The target is an SRPBCC domain-containing protein from Gammaproteobacteria.

Target sequence: MTNTEGLRDKLVLKRVFNAPVERVFDAWTKPEVLANWFGPQGFTVKRSELQLYVGGSYEIEICSPDGIHIRHFGNYLEISKPHKLAFTWMLVDQSCKGSEGLVAQTVVSIGFKPIKQTTELTLTHEQLPSKESLDGHKFGWSSSLDSLTHFLQ

Starting binder, an 89-residue minibinder: GLSPEEAEEAYNEFADKFDELRERAENGADPEEIQREALRLLRLAFKRLGAEFFKKYEEKIKEKLRKILDEEEFDKVVGRLRYMASSHQ

Computed backbone of the complex, before any changes:
């Protein structure tokens, strides 16, 4: 069964961080900062490389508690510092070598809205290929954003 | 893919492995090791069964996990599987 429209539903997450907007934006766009918080709790960032310009590529490799490496990669679609970041998003389990050419391309958009001394972050994730992918990403992003909250305090 | 009979046999093999893990947990094994092994068994079961058969057996698998893990540990392990499963093709 193919669903060429992808999901009509999109994943939307909102969080308020106790940090100025530039600091929250930097946490997404500086590899050394991103490495401190990215990924579900219990995962370890092994490599983060970001070519921070429209069309530039990024790659973030993380390792699960049981030793499985997952690469996240894509290209930047929009960079409007410090308010907007958008990029394509693909991921592949490194243990499944030989089949990585068919990964679904999805789109993540992040808005950063300053509210006095805090930042309201809105993450929208579109073109997810199934409900299962949406649920998995909801967990992953929720866990990652919790880590970002702790990191920024 | 698997036949229904092959899927049931695979489930039974993993069910035995979950029972063995429960015994290790009851005998005082490190809780962090138990959680890591529970995630590993879940991931292998998901890979072996595929998404549709895993869904068929999911409730039984979760019942076994609840005998091994407390509620917070269970939620984290299942959530990690869901995230990792979103990366398969």
């Amino acid at each position: 069964m193919t669903n060429t429209e992808g999901l009509r539903d999109k994943l939307v997450l909102k969080r308020v961080f106790n940090a100025p907007v530039e600091r929250v934006f930097d946490a997404w766009t500086k590899p050394e900062v991103l490495a401190n918080w990215f990924g579900p709790q219990g995962f370890t960032v092994k490599r983060s490389e970001l070519q921070l310009y429209v069309g530039g590529s990024y790659e973030i490799e993380i390792c699960s508690p049981d030793g499985i490496h997952i690469r996240h990669f894509g290209n930047y679609l929009e960079i409007s510092k410090p308010h907007k970041l958008a990029f394509t998003w693909m991921l592949v389990d490194q243990s499944c070598k030989g089949s990585e050419g068919l990964v679904a391309q999805t789109v993540v958009s992040i808005g950063f809205k300053p509210i006095k001394q805090t930042t309201e972050l809105t993450l929208t994730h579109e073109q997810l290929p199934s409900k299962e992918s949406l649920d998995g990403h909801k967990f992953g992003w929720s866990s990652s954003l919790d880590s970002l909250t702790h990191f920024l305090q | 893919g698997l036949s229904p009979e092959e899927a049931e046999e695979a489930y039974n093999e993993f069910a035995d492995k979950f029972d063995e893990l429960r015994e290790r947990a009851e005998n005082g094994a490190d809780p962090e090791e138990i959680q890591r092994e529970a995630l590993r068994l879940l991931r292998l079961a998901f890979k072996r069964l595929g998404a549709e058969f895993f869904k068929k057996y999911e409730e039984k698998i979760k019942e076994k996990l609840r005998k091994i893990l407390d509620e917070e540990e269970f939620d984290k392990v299942v959530g990690r599987l869901r995230y990792m499963a979103s990366s398969h093709q």

The structures here, and every effect on binding, were computed by predictive models; none of them was measured.

Round one took the starting design as the reference and made three edits to the binder: R36W on helix 2, and G79Y and Y83S on helix 4. Predicted binding was far weaker. In the reference, binder Y83 was a central residue, packed among P40, F43, I62, I70 and G140 of the target and hydrogen-bonded to target H72. R36 lay against target P65, and G79 only brushed F139. With the edits, the model found no dependable placement for the binder, so no new contacts can be read. Serine is much smaller than tyrosine and has no ring to fill that pocket, which may have contributed, but the three edits weren't separated. The reference stayed as it was.

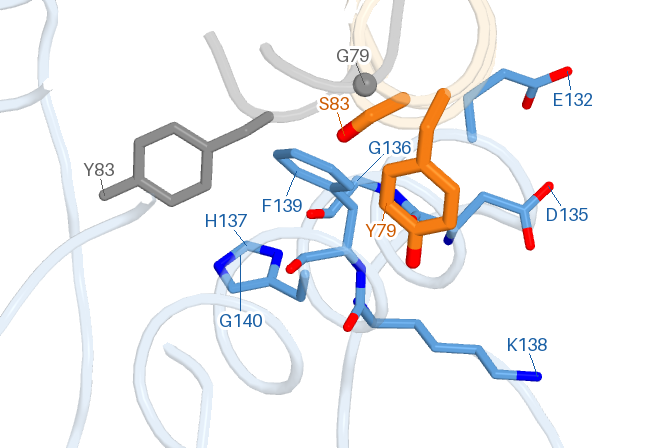
Y83S and G79Y laid onto the earlier design's pose, near target residues E132, D135, G136 and F139, with old side chains in gray, new ones in orange and the target in blue. Dashes in these pictures mark polar contacts in a single prediction; some don't hold up in repeat predictions, and the text doesn't count them.

Round two returned to the same three binder positions with R36K, G79N and Y83R. The model again made the design far less likely to bind. R36K kept a positive charge beside target P65, while Y83R put a charged chain where an aromatic ring had sat among F43, I62 and I70. That pocket is largely greasy, so a charge there was probably unwelcome. The binder's placement was once more too uncertain to show what replaced the old contacts, and the blame can't be divided among the edits. The reference didn't change.

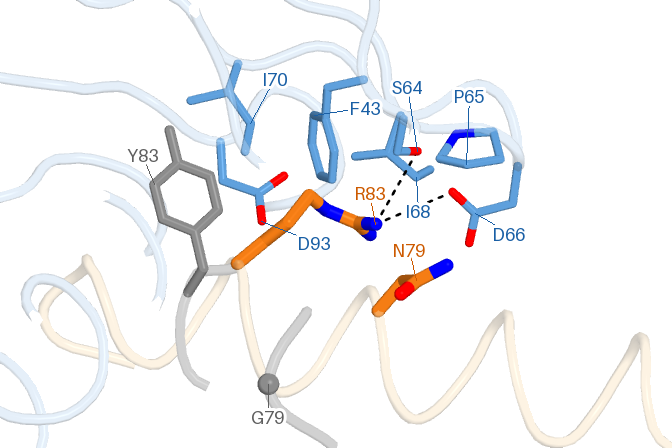
Y83R and G79N, with target residues F43, S64, P65, D66, I68, I70 and D93.

Round three edited helix 4 alone: K76I, G79Y and S87L. Predicted binding came out far weaker. Before the edits, binder K76 and G79 made only slight contact with the target, K76 near Q41 and F139, G79 near F139. S87 sat against L91 and V92, two greasy strand residues. Leucine suits such neighbors in polarity but is considerably larger than serine, so space may have been short. That remains a guess, since three edits came together and the model gave no trustworthy pose. The starting design was still the reference.

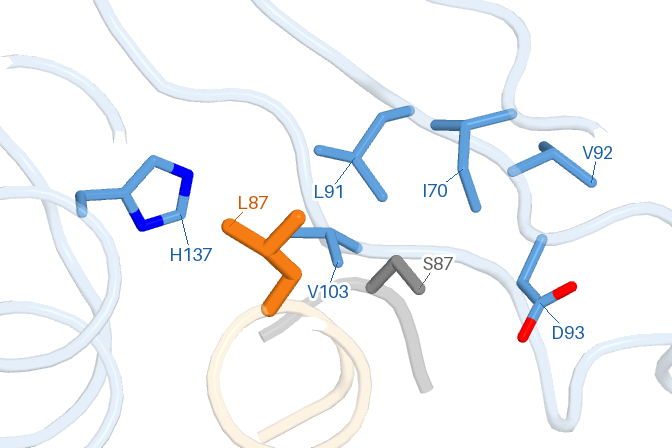
S87L, with target residues I70, L91, V92, D93, V103 and H137.

Round four made one edit, S87A, near the end of helix 4. Predicted binding was stronger, and this design became the new reference. Binder residue 87 still rested on target L91 and V92, and now touched D93 as well. Alanine is close to serine in size but lacks its hydroxyl, so the likeliest reason is that a small nonpolar side chain is more at ease against leucine and valine. Because the edit was made alone, the predicted gain belongs to it.

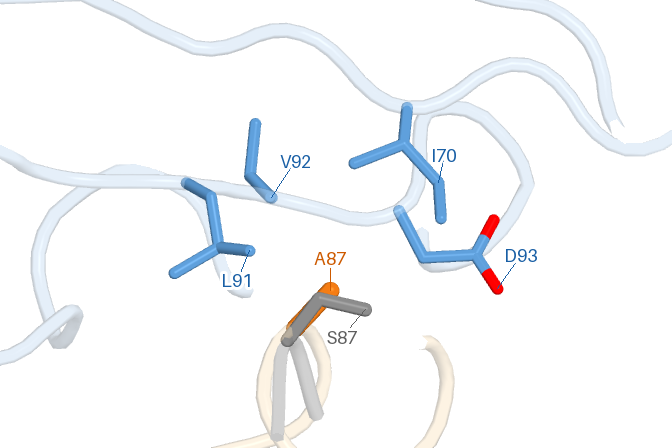
S87A, with target residues I70, L91, V92 and D93.

Round five, built on that A87 reference, combined L39F on helix 2 with R82L and Y83L on helix 4. The model judged it far less likely to bind. In the reference, binder L39 packed on target P65 and D66, R82 passed close to D135 and G136, and Y83 held its pocket, now also reaching L91 and G136, with its hydrogen bond to H72 intact. Leucine at 83 is greasy but can't make a side-chain hydrogen bond, which may be part of the trouble. No clear pose survived to test that, and the edits weren't isolated. The A87 design remained the reference.

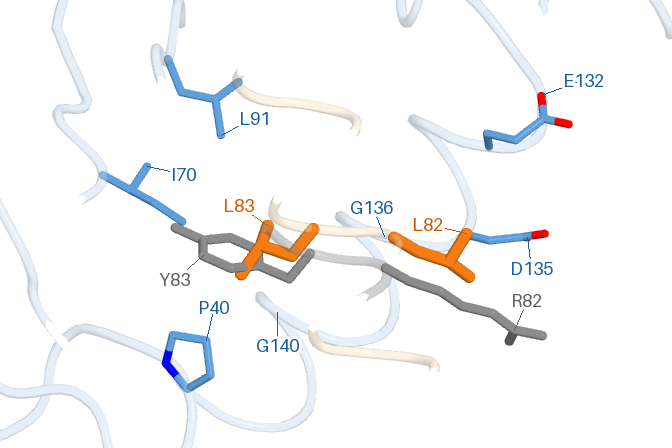
Y83L and R82L, with target residues P40, I70, L91, E132, D135, G136 and G140.

Round six tried a single edit, H88F, at the end of helix 4. Predicted binding fell a long way. Binder H88 had been packed on target D93 and C96. Phenylalanine keeps an aromatic ring but loses histidine's polar nitrogens, a probable handicap beside the acidic D93. The model no longer placed the complex with confidence, so the loss can be assigned to this edit but not traced contact by contact. The reference was unchanged.

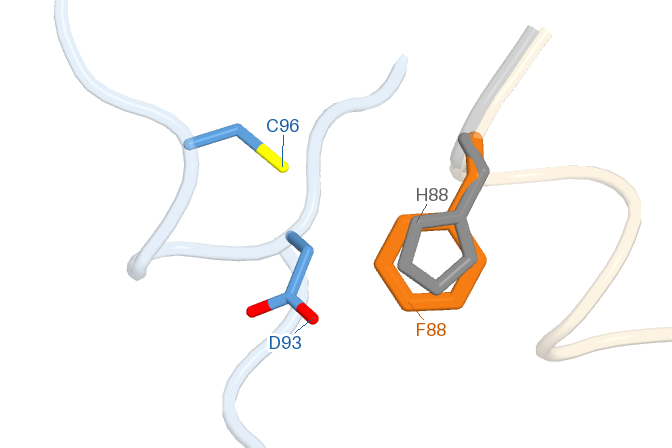
H88F, with target residues D93 and C96.

Round seven stayed on helix 4 with G79R, R82F and M84L. By the model, the result was far less likely to bind. Binder M84 had been buried against F43, S64, I68 and I70 of the target, while G79 and R82 had only light contacts, with F139 and with D135 and G136. R82F removed a positive charge near the acidic D135, and that could have hurt. So could either of the other edits, and without a settled pose the contacts can't decide between them. The A87 design was kept.

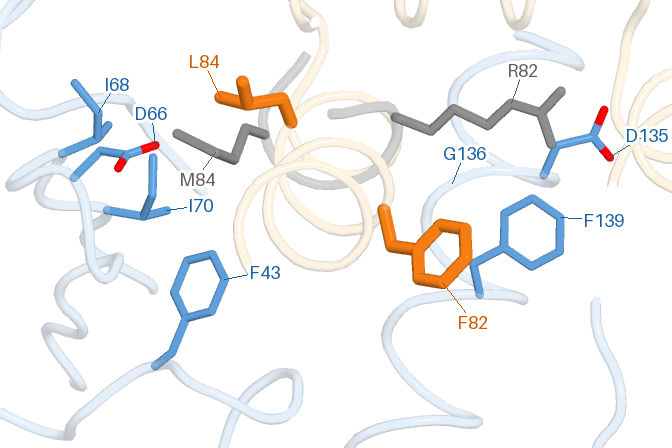
M84L and R82F, with target residues F43, D66, I68, I70, D135, G136 and F139.

Round eight edited R43Q on helix 2 together with Y83G and M84F on helix 4. Predicted binding was far weaker. Binder R43 had formed a salt bridge with target D66 and lain along I68; glutamine is neutral and can't keep a salt bridge. Y83G stripped away the whole side chain that had filled the pocket around F43, I62 and I70. Either loss might be costly, but the round doesn't show which mattered more, and the modelled placement was unreliable. The reference held.

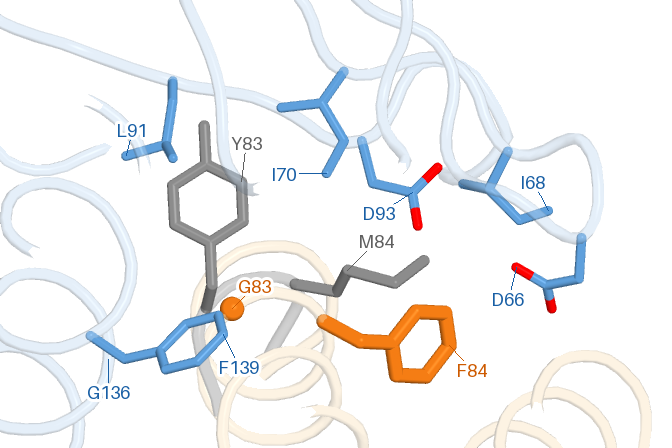
Y83G and M84F laid onto the earlier design's pose, with target residues D66, I68, I70, L91, D93, G136 and F139.

Round nine paired two helix 2 edits, L39F and R40K, with A87F on helix 4. The model made this design far less likely to bind. Binder L39 and R40 had both been in contact with target D66, and L39 with P65 too. A87 had fitted against L91, V92 and D93. R40K preserved the positive charge, whereas A87F put a large ring in place of a methyl group, so crowding there is a fair suspicion. It is no more than that, given three edits and no dependable pose. The reference stayed put.

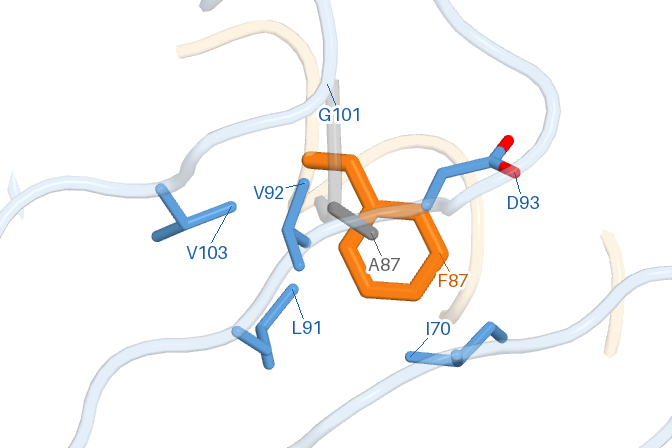
A87F, with target residues I70, L91, V92, D93, G101 and V103.

Round ten made one edit, K76T, on helix 4. Predicted binding was weaker, though not drastically so. Residue 76 itself changed little, still only grazing target Q41 and F139. The differences lay elsewhere: binder R36 and L39 lost their contacts with P65, and L39 also lost D66, while binder A51 gained a contact with E132 and K55 came near K131, a pairing of like charges. Why an edit at 76 should shift those residues isn't clear from the contacts. The A87 design, with K76, remained the reference.

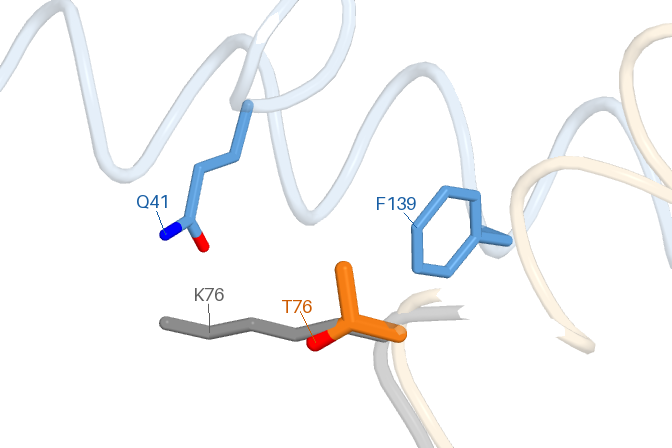
K76T, with target residues Q41 and F139.

Round eleven combined R36E on helix 2, A87G on helix 4 and Q89D in the loop that follows. Predicted binding was far weaker. Binder R36 had rested on target P65, A87 on L91, V92 and D93, and Q89 had only touched A104. Glycine lacks even alanine's methyl group, leaving less nonpolar surface for L91 and V92. The two new acids may also have mattered, and with no reliable pose the round can't rank the three. No edit was carried forward.

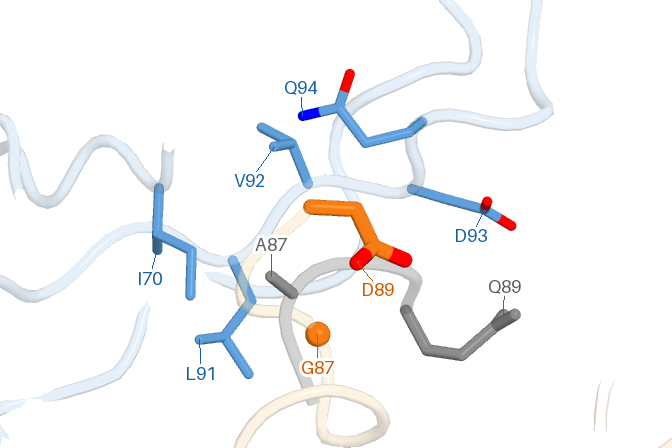
A87G and Q89D, with target residues I70, L91, V92, D93 and Q94.

Round twelve brought K76T back, this time alongside A10V on helix 1 and R80Q on helix 4. The model favored this design as more likely to bind, and it became the new reference. Binder residue 10 had no lasting contact with the target before or after, and T76 still only skimmed Q41 and F139. At position 80, the glutamine side chain kept the arginine's hydrogen bond to the backbone of target Q41 and its packing on F43 and F139, but gave up P65. A neutral polar side chain can evidently do that job in the model. K76T alone had been unfavorable, so the gain came from the combination, and its source wasn't isolated.

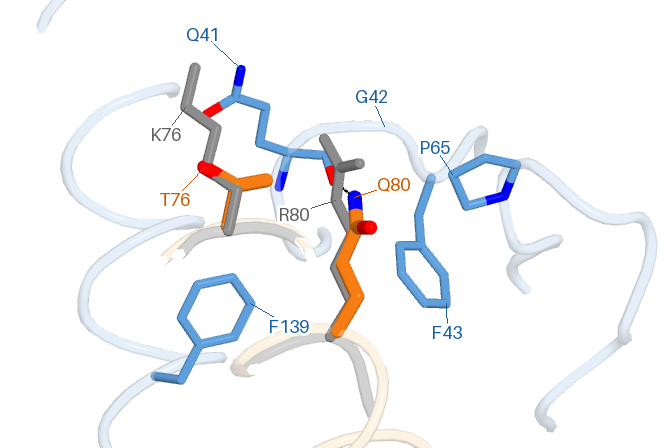
R80Q and K76T, with target residues Q41, G42, F43, P65 and F139.

Round thirteen changed only T76E in the new reference. Predicted binding was far weaker. The glutamate made the same faint contacts with target Q41 and F139 as the threonine had, but R36 and L39 of the binder again lost P65, and L39 lost D66. The edit introduced a negative charge, which seems to be poorly tolerated here, though the local contacts don't show why. T76 was retained.

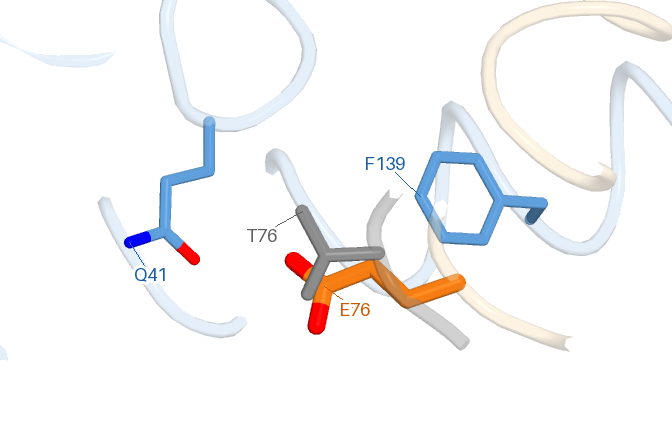
T76E, with target residues Q41 and F139.

Round fourteen made L39E and R40S on helix 2, with Q89S in the end loop. The model rated it far less likely to bind. Binder residue 39 lost its steady contact with target P65 and D66, and residue 40 was left with only a light touch on D66. R43 picked up packing on D66, but R36 lost P65 and M84 lost I70. S89, like Q89 before it, scarcely met L102. L39E set an acid near the acidic D66, so repulsion is a reasonable inference, though not a proven cause among three edits. The reference was unchanged.

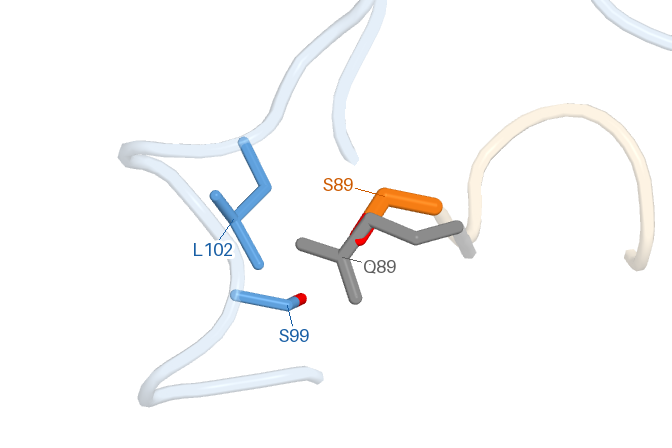
Q89S, with target residues S99 and L102.

Round fifteen made the single edit Q80E. Predicted binding dropped far below the reference. The new side chain still packed on target F43 and F139, but its hydrogen bond to the backbone of Q41 was gone. R36 and L39 also lost P65, and L39 lost D66, while R43 gained packing on D66. Glutamate and glutamine are nearly the same size, so the added negative charge is the likely culprit. Q80 stayed in the reference.

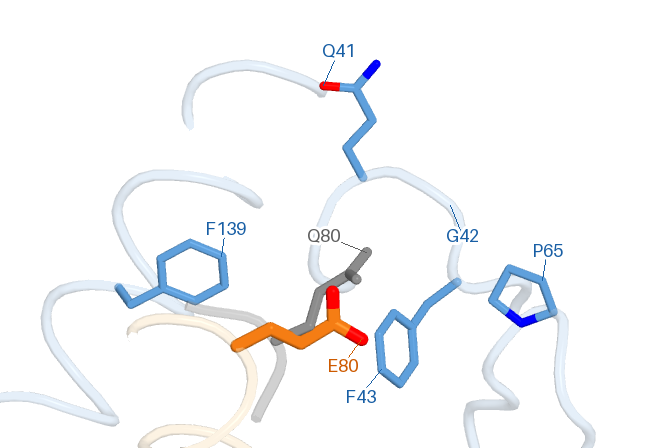
Q80E, with target residues Q41, G42, F43, P65 and F139.

Round sixteen combined F46W on helix 2, E52G on helix 3 and H88Y on helix 4. Predicted binding was stronger, and this became the new reference. Neither 46 nor 52 had a steady contact with the target before or after. Y88 kept what H88 had been doing, a hydrogen bond to D93 and packing on D93 and C96, perhaps because tyrosine is both aromatic and polar. Binder Q89 gained a hydrogen bond to S130, while M84 lost S64 and I68, and A87 lost D93. Which edit brought the improvement is unknown.

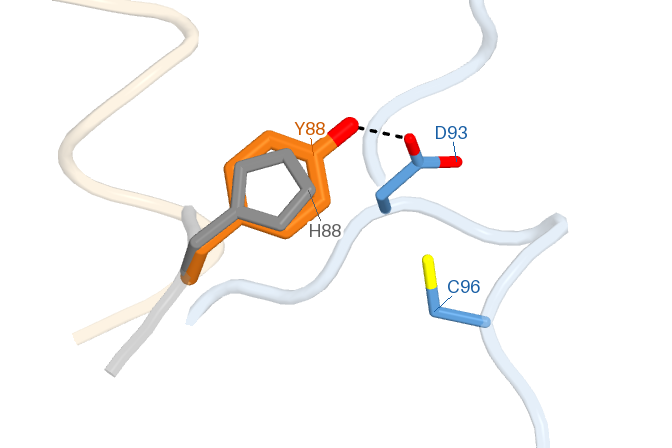
H88Y, with target residues D93 and C96.

Round seventeen tried Q80A, R82Q and Y88S, all on helix 4. The model found the design far less likely to bind. A80 kept only F43, losing the hydrogen bond to the backbone of target Q41 and the packing on P65 and F139. S88 lost its hydrogen bond to D93 and was reduced to a light touch on D93 and C96. Residue 82 still hovered near D135 and G136, and Q89 lost its bond to S130. Small side chains probably reached too little of the target, but the edits weren't tested apart. The reference stood.

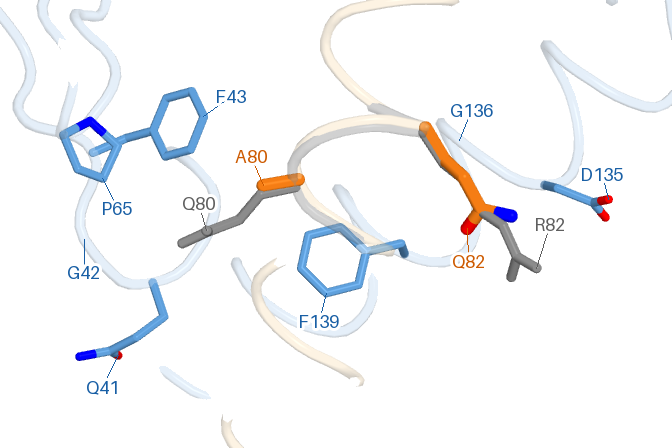
Q80A and R82Q, with target residues Q41, G42, F43, P65, D135, G136 and F139.

The best design overall was therefore the one from round sixteen. It carries A10V, F46W, E52G, K76T, R80Q, S87A and H88Y, and the model makes it far more likely to bind than the starting design.

Final binder: GLSPEEAEEVYNEFADKFDELRERAENGADPEEIQREALRLLRLAWKRLGAGFFKKYEEKIKEKLRKILDEEEFDTVVGQLRYMASAYQ

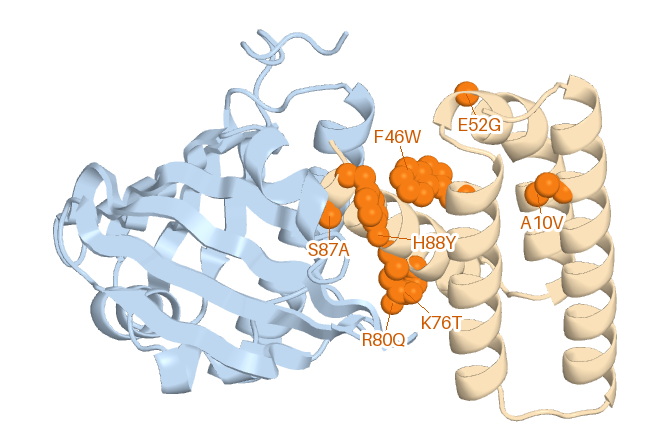
The whole final complex, with the target in pale blue, the binder in pale orange, and the side chains that differ from the start as orange spheres.

So what does this target want from a binder, as far as the predictions go? They favor a helix 4 that carries most of the interface. At 83, keep tyrosine: it fills the pocket around F43, I62 and L91 and bonds to H72, and every design that replaced it was predicted far weaker, though always with other edits present. M84 beside it is also best left alone, with the same caveat.

At 87, the predictions favor a small nonpolar side chain against L91 and V92. Alanine beat serine in a clean test; leucine, phenylalanine and glycine appeared only in losing combinations. At 88, they favor a ring with a polar group facing D93 and C96. Histidine and tyrosine both served, while phenylalanine alone failed badly. At 80, they favor a side chain that can reach the backbone of Q41 without a negative charge: arginine and glutamine worked, and glutamate did not. Avoid an acid at 76 too, even though that residue barely meets the target.

On helix 2, the predictions support keeping R36, L39, R40 and R43 along P65, D66 and I68, with positive charge near the acidic D66. Edits there always came in groups, so that advice is softer. So is the advice to leave G79 and R82 alone, since each changed only in losing combinations. The parts played by A10V, F46W and E52G remain open, because none of those positions held a steady contact with the target.